# Designing a nanobody against a DUF374 domain-containing protein

The target, a DUF374 domain-containing protein from Anaerosporobacter: MVGDKIAGYWHGDSYSSQLLMRHMGRRHNKVTVLVTADRRGDYIERMLASYHGNVLRAHDGFGMKEVYREIIEYAKNEEGTFATSLDGPLGPYHEPKKLVFFLAEKAKKEMVFLQFNYSHCISMKNRWDQYKIPLPFTKITIRVNDLGMITKKNLKEYKNLLQEF

The starting nanobody, numbered sequentially along its chain: QVQLVESGGGLVQAGGSLRLSCAASGASISRLDMTWFRQAPGKEREFVAAVSPSGALTTYLPSVKGRFTISRDNAKNTVYLQMSSLKPEDTAVYYCGGIGRGISDRSEDYEYWGQGTQVTVSS

The predicted pose of the binder on its target:
């Protein structure tokens, strides 16, 4: 996985996504992860403190219009991969939000979908995101699915881009 | 026309805390992305932390994350850097910078700079 892309993943794969982002950062790939301001964002940010990647934290108490504008400007102006969850911060499970596709369209960046498979993991079935924690020595297989450029045309039906996954 | 003045530096023992301030005058910083950089002797300026114009978005150098907190008060035209759990490696001159085109970790992209404030962390 290279370069200057918008990467989306399911919120339940956040732990493994962050391991991937750390791996990429160690190999001098510039990576930024958007972390939301909820209580889980606080936990994730502490867990990532030793990572080599950038974490962009979006804080509560601000109007969504202002937050969107500032996120878009960051995504347009920063080289490297920008990663965030597709169905976060609050789900529902595997229902993608338009925000990530909108960011890709506005930033003029190609979008990828990161699909995770685990040989052994704990799945927290009672959470809305069915959060997955890989067990020690598990095999984690990551498929990078190229969604291409997001345009105003395909943005209207963005869920179709994920239909086969 | 924006003038930036840093303050709050000093000598502190490892594990201690300091709060840096960056007071702006001449014009409002409310539309600028504001950033702290630092420079140790013989080294290039290093990105430390940035905050978006509204304060909604922040980002940090990984080695200071969890220890440093950037914030801003646009009504007071001021940016802050709360530093805790300080280490000798944090010893540097700390600079406040401003830019109107989005956050950047490269010092050469910044249009406005203060004079810097010295932070010295002893073992």
């Amino acid at each position: 996985m290279v370069g200057d892309k918008i990467a989306g993943y399911w919120h339940g794969d956040s732990y493994s996504s962050q391991l991937l982002m750390r791996h990429m950062g160690r190999r001098h790939n510039k990576v930024t992860v958007l972390v939301t301001a909820d209580r889980r964002g606080d936990y994730i940010e502490r867990m990532l403190a030793s990572y080599h990647g950038n974490v962009l934290r979006a804080h509560d108490g601000f109007g969504m219009k202002e937050v969107y504008r500032e996120i878009i400007e960051y995504a347009k102006n920063e080289e490297g991969t920008f990663a965030t969850s597709l169905d976060g911060p609050l789900g529902p499970y595997h229902e993608p939000k338009k925000l990530v596709f909108f960011l890709a369209e506005k930033a003029k960046k190609e979008m990828v979908f990161l699909q995770f498979n685990y040989s052994h993991c704990i799945s927290m079935k009672n959470r809305w995101d069915q959060y997955k924690i890989p067990l020690p020595f598990t095999k984690i297989t990551i498929r990078v699915n190229d969604l291409g450029m997001i345009t105003k045309k395909n943005l209207k039906e963005y869920k179709n881009l994920l239909q086969e996954f | 026309q924006v003038q930036l003045v840093e303050s709050g530096g000093g000598l502190v023992q490892a594990g201690g805390s300091l709060r840096l301030s960056c007071a702006a005058s001449g014009a409002s910083i409310s539309r600028l992305d504001m950033t702290w950089f630092r420079q140790a002797p013989g080294k290039e300026r290093e990105f430390v932390a940035a905050v978006s114009p509204s304060g909604a978005l922040t980002t940090y150098l990984p080695s200071v994350k969890g220890r440093f907190t950037i914030s801003r008060d646009n009504a007071k035209n001021t940016v802050y850097l709360q530093m805790s759990s300080l280490k000798p490696e944090d010893t540097a001159v700390y600079y406040c910078g401003g830019i109107g085109r989005g956050i950047s970790d490269r010092s050469e992209d910044y249009e406005y700079w203060g004079q810097g404030t010295q932070v010295t962390v002893s073992s």

Every structure and binding outcome here is computed rather than measured.

## 1. What do S54T and L57F do in CDR2?

Predicted binding is greatly reduced. In the starting design, our template, binder S54 hydrogen-bonds to target E70, while L57 nestles against target L56, A58, E70 and I71. The mutant has no reliable modelled pose. Both replacements are bulkier and may crowd this patch, but their effects cannot be separated.

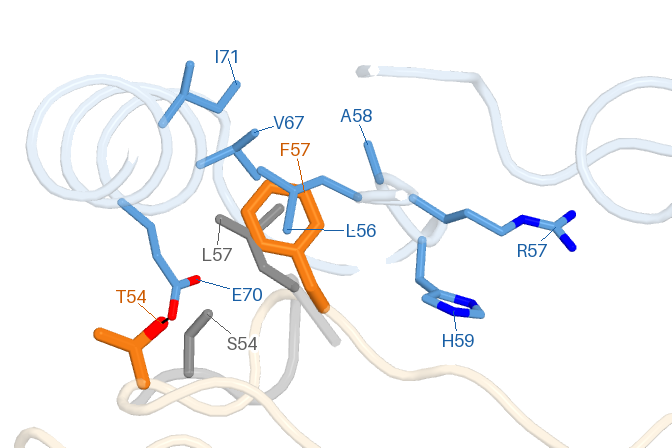
L57F and S54T near target L56, A58, E70 and I71, with old side chains gray, new ones orange and target residues blue. Here and below, any dashes link polar atoms that lie close in one sampled model; the text counts only contacts that most of the models share.

## 2. How does R101Y fare in CDR3?

It is predicted to be severely damaging, leaving the binder's placement uncertain. Binder R101 hydrogen-bonds to target N77 through its backbone, which tyrosine could also do, so the contacts do not explain the loss. Arginine's charge or flexibility may matter.

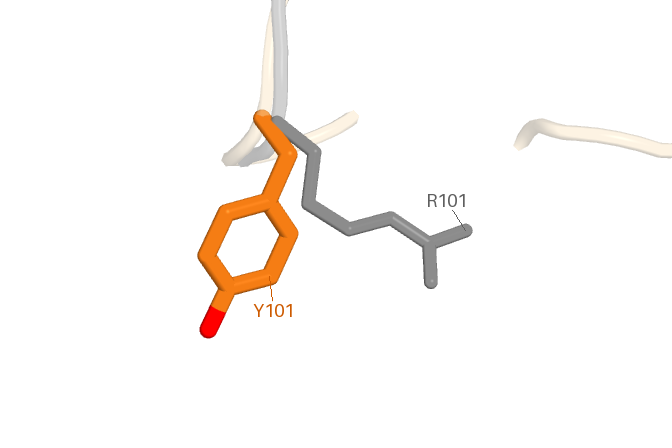
R101Y laid onto the template's pose, with no target residue close enough to draw.

## 3. What happens with S54N and S104N?

Predicted binding is sharply reduced, and no convincing complex forms. Asparagine is polar but longer than serine, so at binder position 54 it may not reproduce the hydrogen bonding to target E70. Binder S104, in CDR3, only grazes target E78, though its change could also contribute.

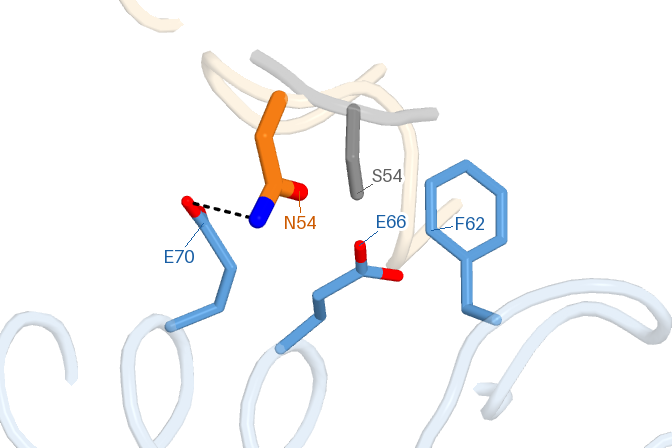
S54N beside target F62, E66 and E70.

## 4. What follows from G55Y and L57I?

This CDR2 pair is predicted to be highly damaging, with no dependable pose. Binder G55 lies at the edge of target H59 and F62, where tyrosine adds bulk and restricts the backbone. Isoleucine branches closer to the backbone than leucine and may fit less well against target L56 and I71. Either could be responsible.

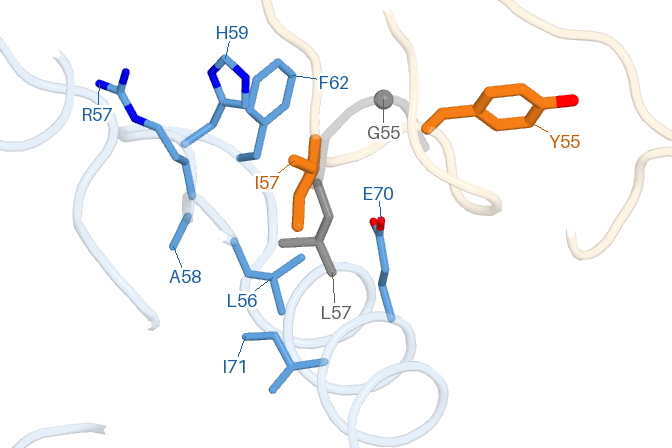
L57I and G55Y near target L56, H59, F62 and I71.

## 5. How do R101A and S104G affect binding?

Predicted binding is much reduced, and the complex is poorly defined. The mutant strips the charge from binder position 101, near target N77, and the side chain from position 104, near target E78. This fits a need for positive charge at 101, although glycine may also loosen the loop.

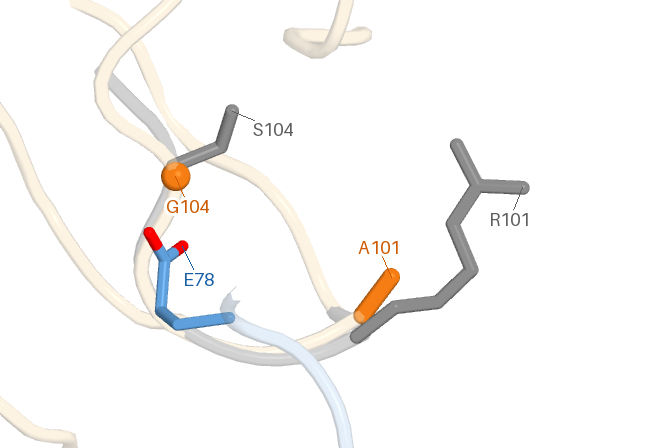
R101A and S104G laid onto the template's pose, near target E78.

## 6. What if R101Y comes with S104I?

The pair is predicted to be damaging, though less so than R101Y alone. Isoleucine puts a hydrophobic group where binder S104 brushes target E78. The pose is again unreliable, so the milder loss has no clear structural explanation.

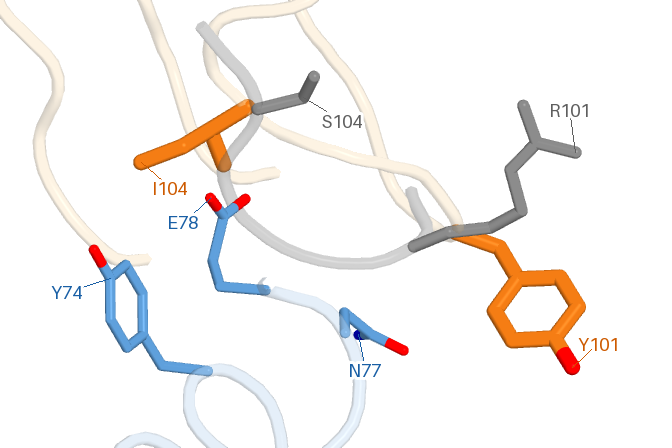
R101Y and S104I laid onto the template's pose, near target Y74, N77 and E78.

## 7. What does D105S do in CDR3?

Predicted binding is greatly improved. Binder D105 forms a salt bridge with target K30 but also sits near the like charge of target E78. Serine gives up the bridge and hydrogen-bonds to E78 through both side chain and backbone, while binder G102 and I103 gain backbone hydrogen bonds to target N77. Relieving the repulsion probably lets the loop settle. This mutant becomes the template.

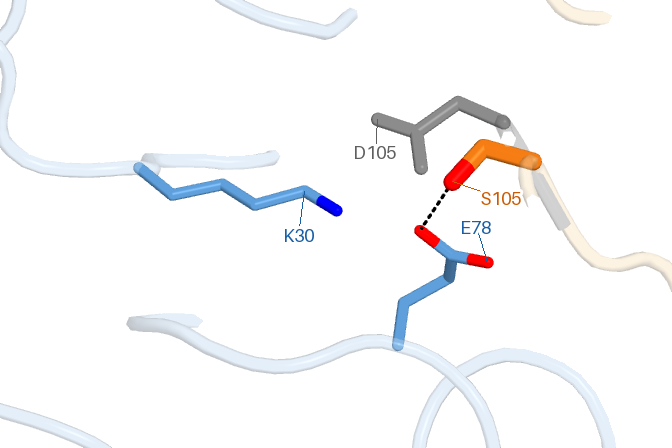
D105S with target K30 and E78.

## 8. What comes of I103T and S104K?

Predicted binding is reduced. Binder T103 still rests on target Y74 but lacks isoleucine's backbone hydrogen bond to target N77. The new lysine bonds to the N77 backbone, yet binder G102 and S105 lose their backbone bonds to target N77 and E78. Together, the changes seem to unsettle the loop.

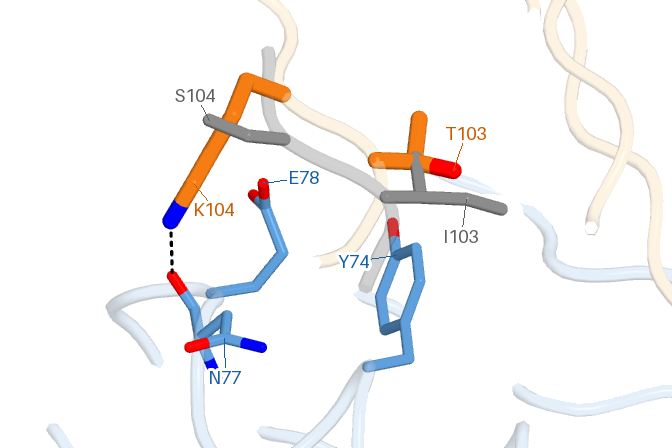
I103T and S104K near target Y74, N77 and E78.

## 9. How does the template respond to G55Y and S105Y?

The combination is predicted to be very damaging. Binder Y105 lies against target N54, Y74 and E78 and hydrogen-bonds to Y74, but serine's bonds to E78 disappear, as does the bond from binder I103 to target N77. In CDR2, Y55 only skims target H59, and binder A56 shifts from target F62 to V67. Both loops are disturbed, so neither change can be singled out.

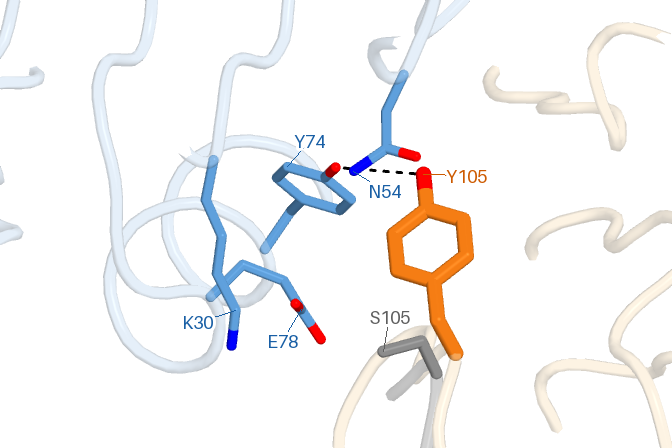
S105Y among target K30, N54, Y74 and E78.

## 10. What is the effect of R106H?

Predicted binding is heavily reduced, with no trustworthy pose. Binder R106, in CDR3, makes only glancing contact with target N77, which does not account for the result. Histidine is shorter and mostly neutral, so lost charge near this acidic surface is one possibility.

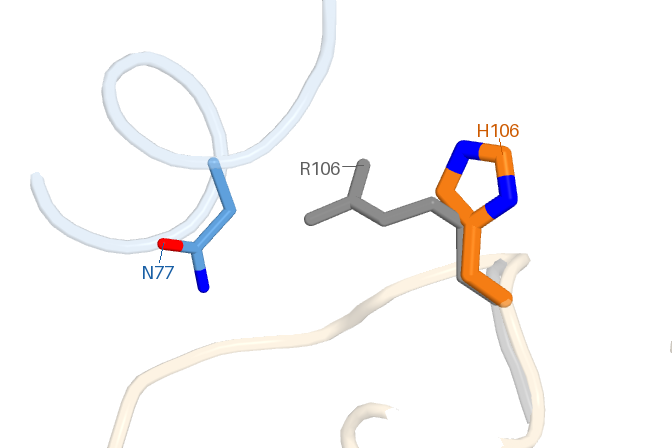
R106H laid onto the template's pose, near target N77.

## 11. Where do S28G and R101K lead?

The pair is predicted to be advantageous and enters the template. Binder position 28, in CDR1, has no steady target contact before or after. K101 keeps arginine's positive charge and the backbone hydrogen bond to target N77. The contacts reveal neither the reason for the gain nor which change supplies it.

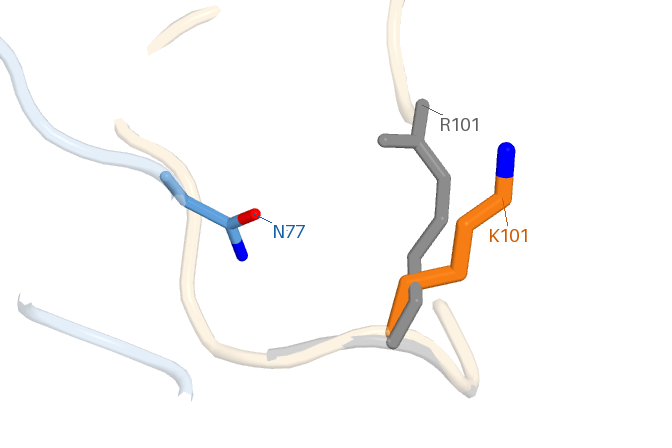
R101K beside target N77.

## 12. What do A56N and S105T bring?

Predicted binding is greatly reduced. Binder N56 keeps the backbone pairing with target H59 and adds hydrogen bonds to the backbone of target H59 and D60. However, binder positions 54 and 56 both lose contact with target F62, and S54 also leaves target E66. T105 preserves serine's bonds to target E78. Disrupted CDR2 packing is a plausible cause, though neither change is tested alone.

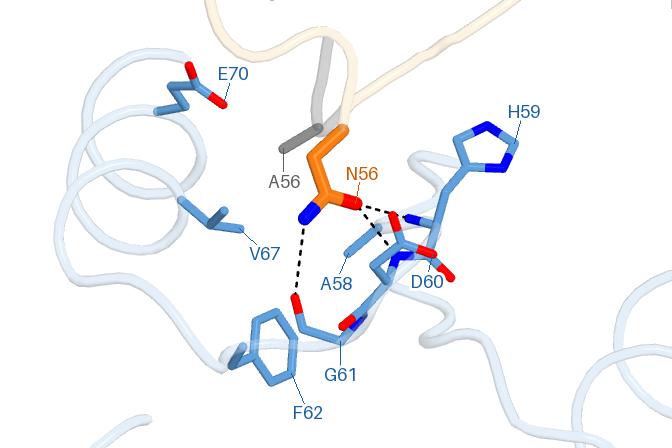
A56N near target H59, D60, F62 and V67.

## 13. How do S54N and K101D play out?

They are predicted to be strongly damaging, and the binder finds no well-defined position. Asparagine again replaces a serine that bonds to target E70 and touches target F62 and E66. Aspartate reverses the charge at binder position 101, which may be unfavorable near the acidic target helix. Both positions figure in earlier losses.

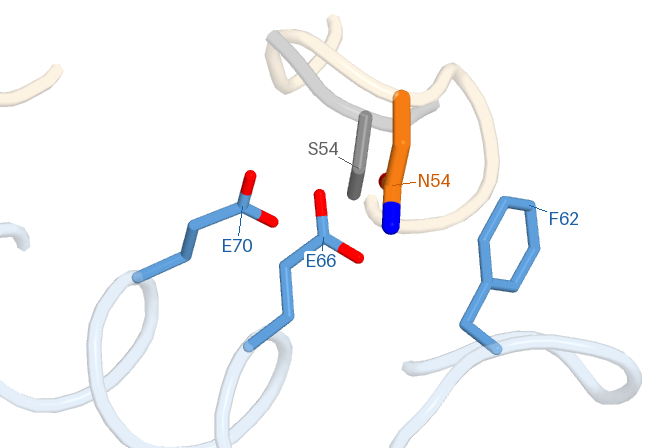
S54N laid onto the template's pose, near target F62, E66 and E70.

## 14. What happens with P53I and S54P?

Predicted binding is drastically reduced, and the pose becomes doubtful. Binder P53 leans on target E70, and isoleucine offers that carboxylate no polar partner. Proline at 54 removes both the hydroxyl and the backbone NH that can donate hydrogen bonds to E70, a likely contributor to the loss.

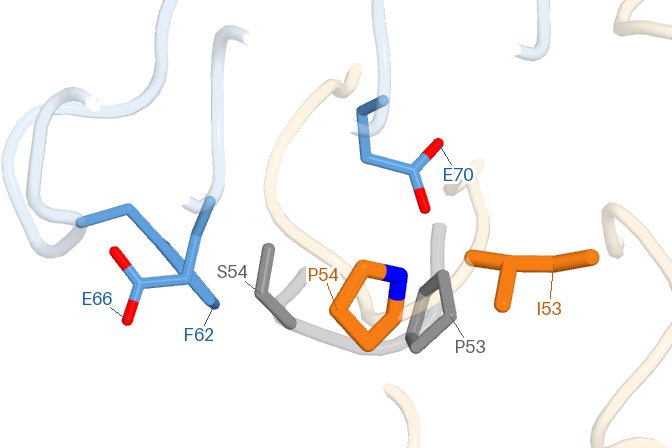
S54P and P53I near target F62, E66 and E70.

## 15. What do P53S and S105H do together?

Predicted binding is improved, and both changes are kept. Binder S53 hydrogen-bonds to target E70, which proline only touched. H105 retains the backbone bond to target E78, lies against E78 and Y74, and hydrogen-bonds to Y74. Either change may drive the gain, which comes despite binder D33 now sitting near the like charges of target E70 and E73.

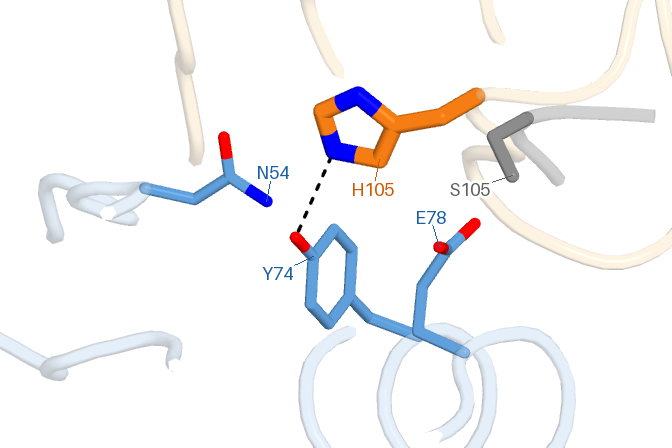
S105H with target N54, Y74 and E78.

## The resulting design and what the target favors

The best design carries S28G, P53S, R101K and D105H. Its modelled interface is confident, and its predicted binding is greatly improved over the start.

Its sequence: QVQLVESGGGLVQAGGSLRLSCAASGAGISRLDMTWFRQAPGKEREFVAAVSSSGALTTYLPSVKGRFTISRDNAKNTVYLQMSSLKPEDTAVYYCGGIGKGISHRSEDYEYWGQGTQVTVSS

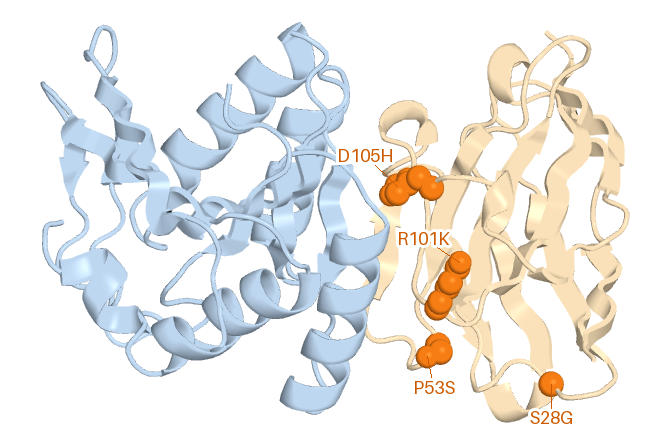
The final complex, with the target pale blue, the binder pale orange and side chains that differ from the start as orange spheres.

In CDR2, the predictions favor small hydrogen-bond donors around target E70, here binder S52, S53 and S54. Binder A56, T58 and T59 hydrogen-bond along the target backbone from V55 to H59, while L57 fills the hydrophobic patch by target L56 and I71. Framework K65 adds a salt bridge to target E45. Every mutant with a larger residue at binder positions 54 to 56, or a replacement for L57, fares much worse, though always with another change alongside.

In CDR3, the predictions favor a loop whose backbone bonds to target N77 and E78, with binder I103 against target Y74. They prefer lysine or arginine at binder position 101, arginine over histidine at 106, and a neutral hydrogen-bonding residue such as serine or histidine at 105. They argue against an acidic side chain beside target E78, and against trading the existing backbone bonds or the packing on target F62 for new side-chain contacts.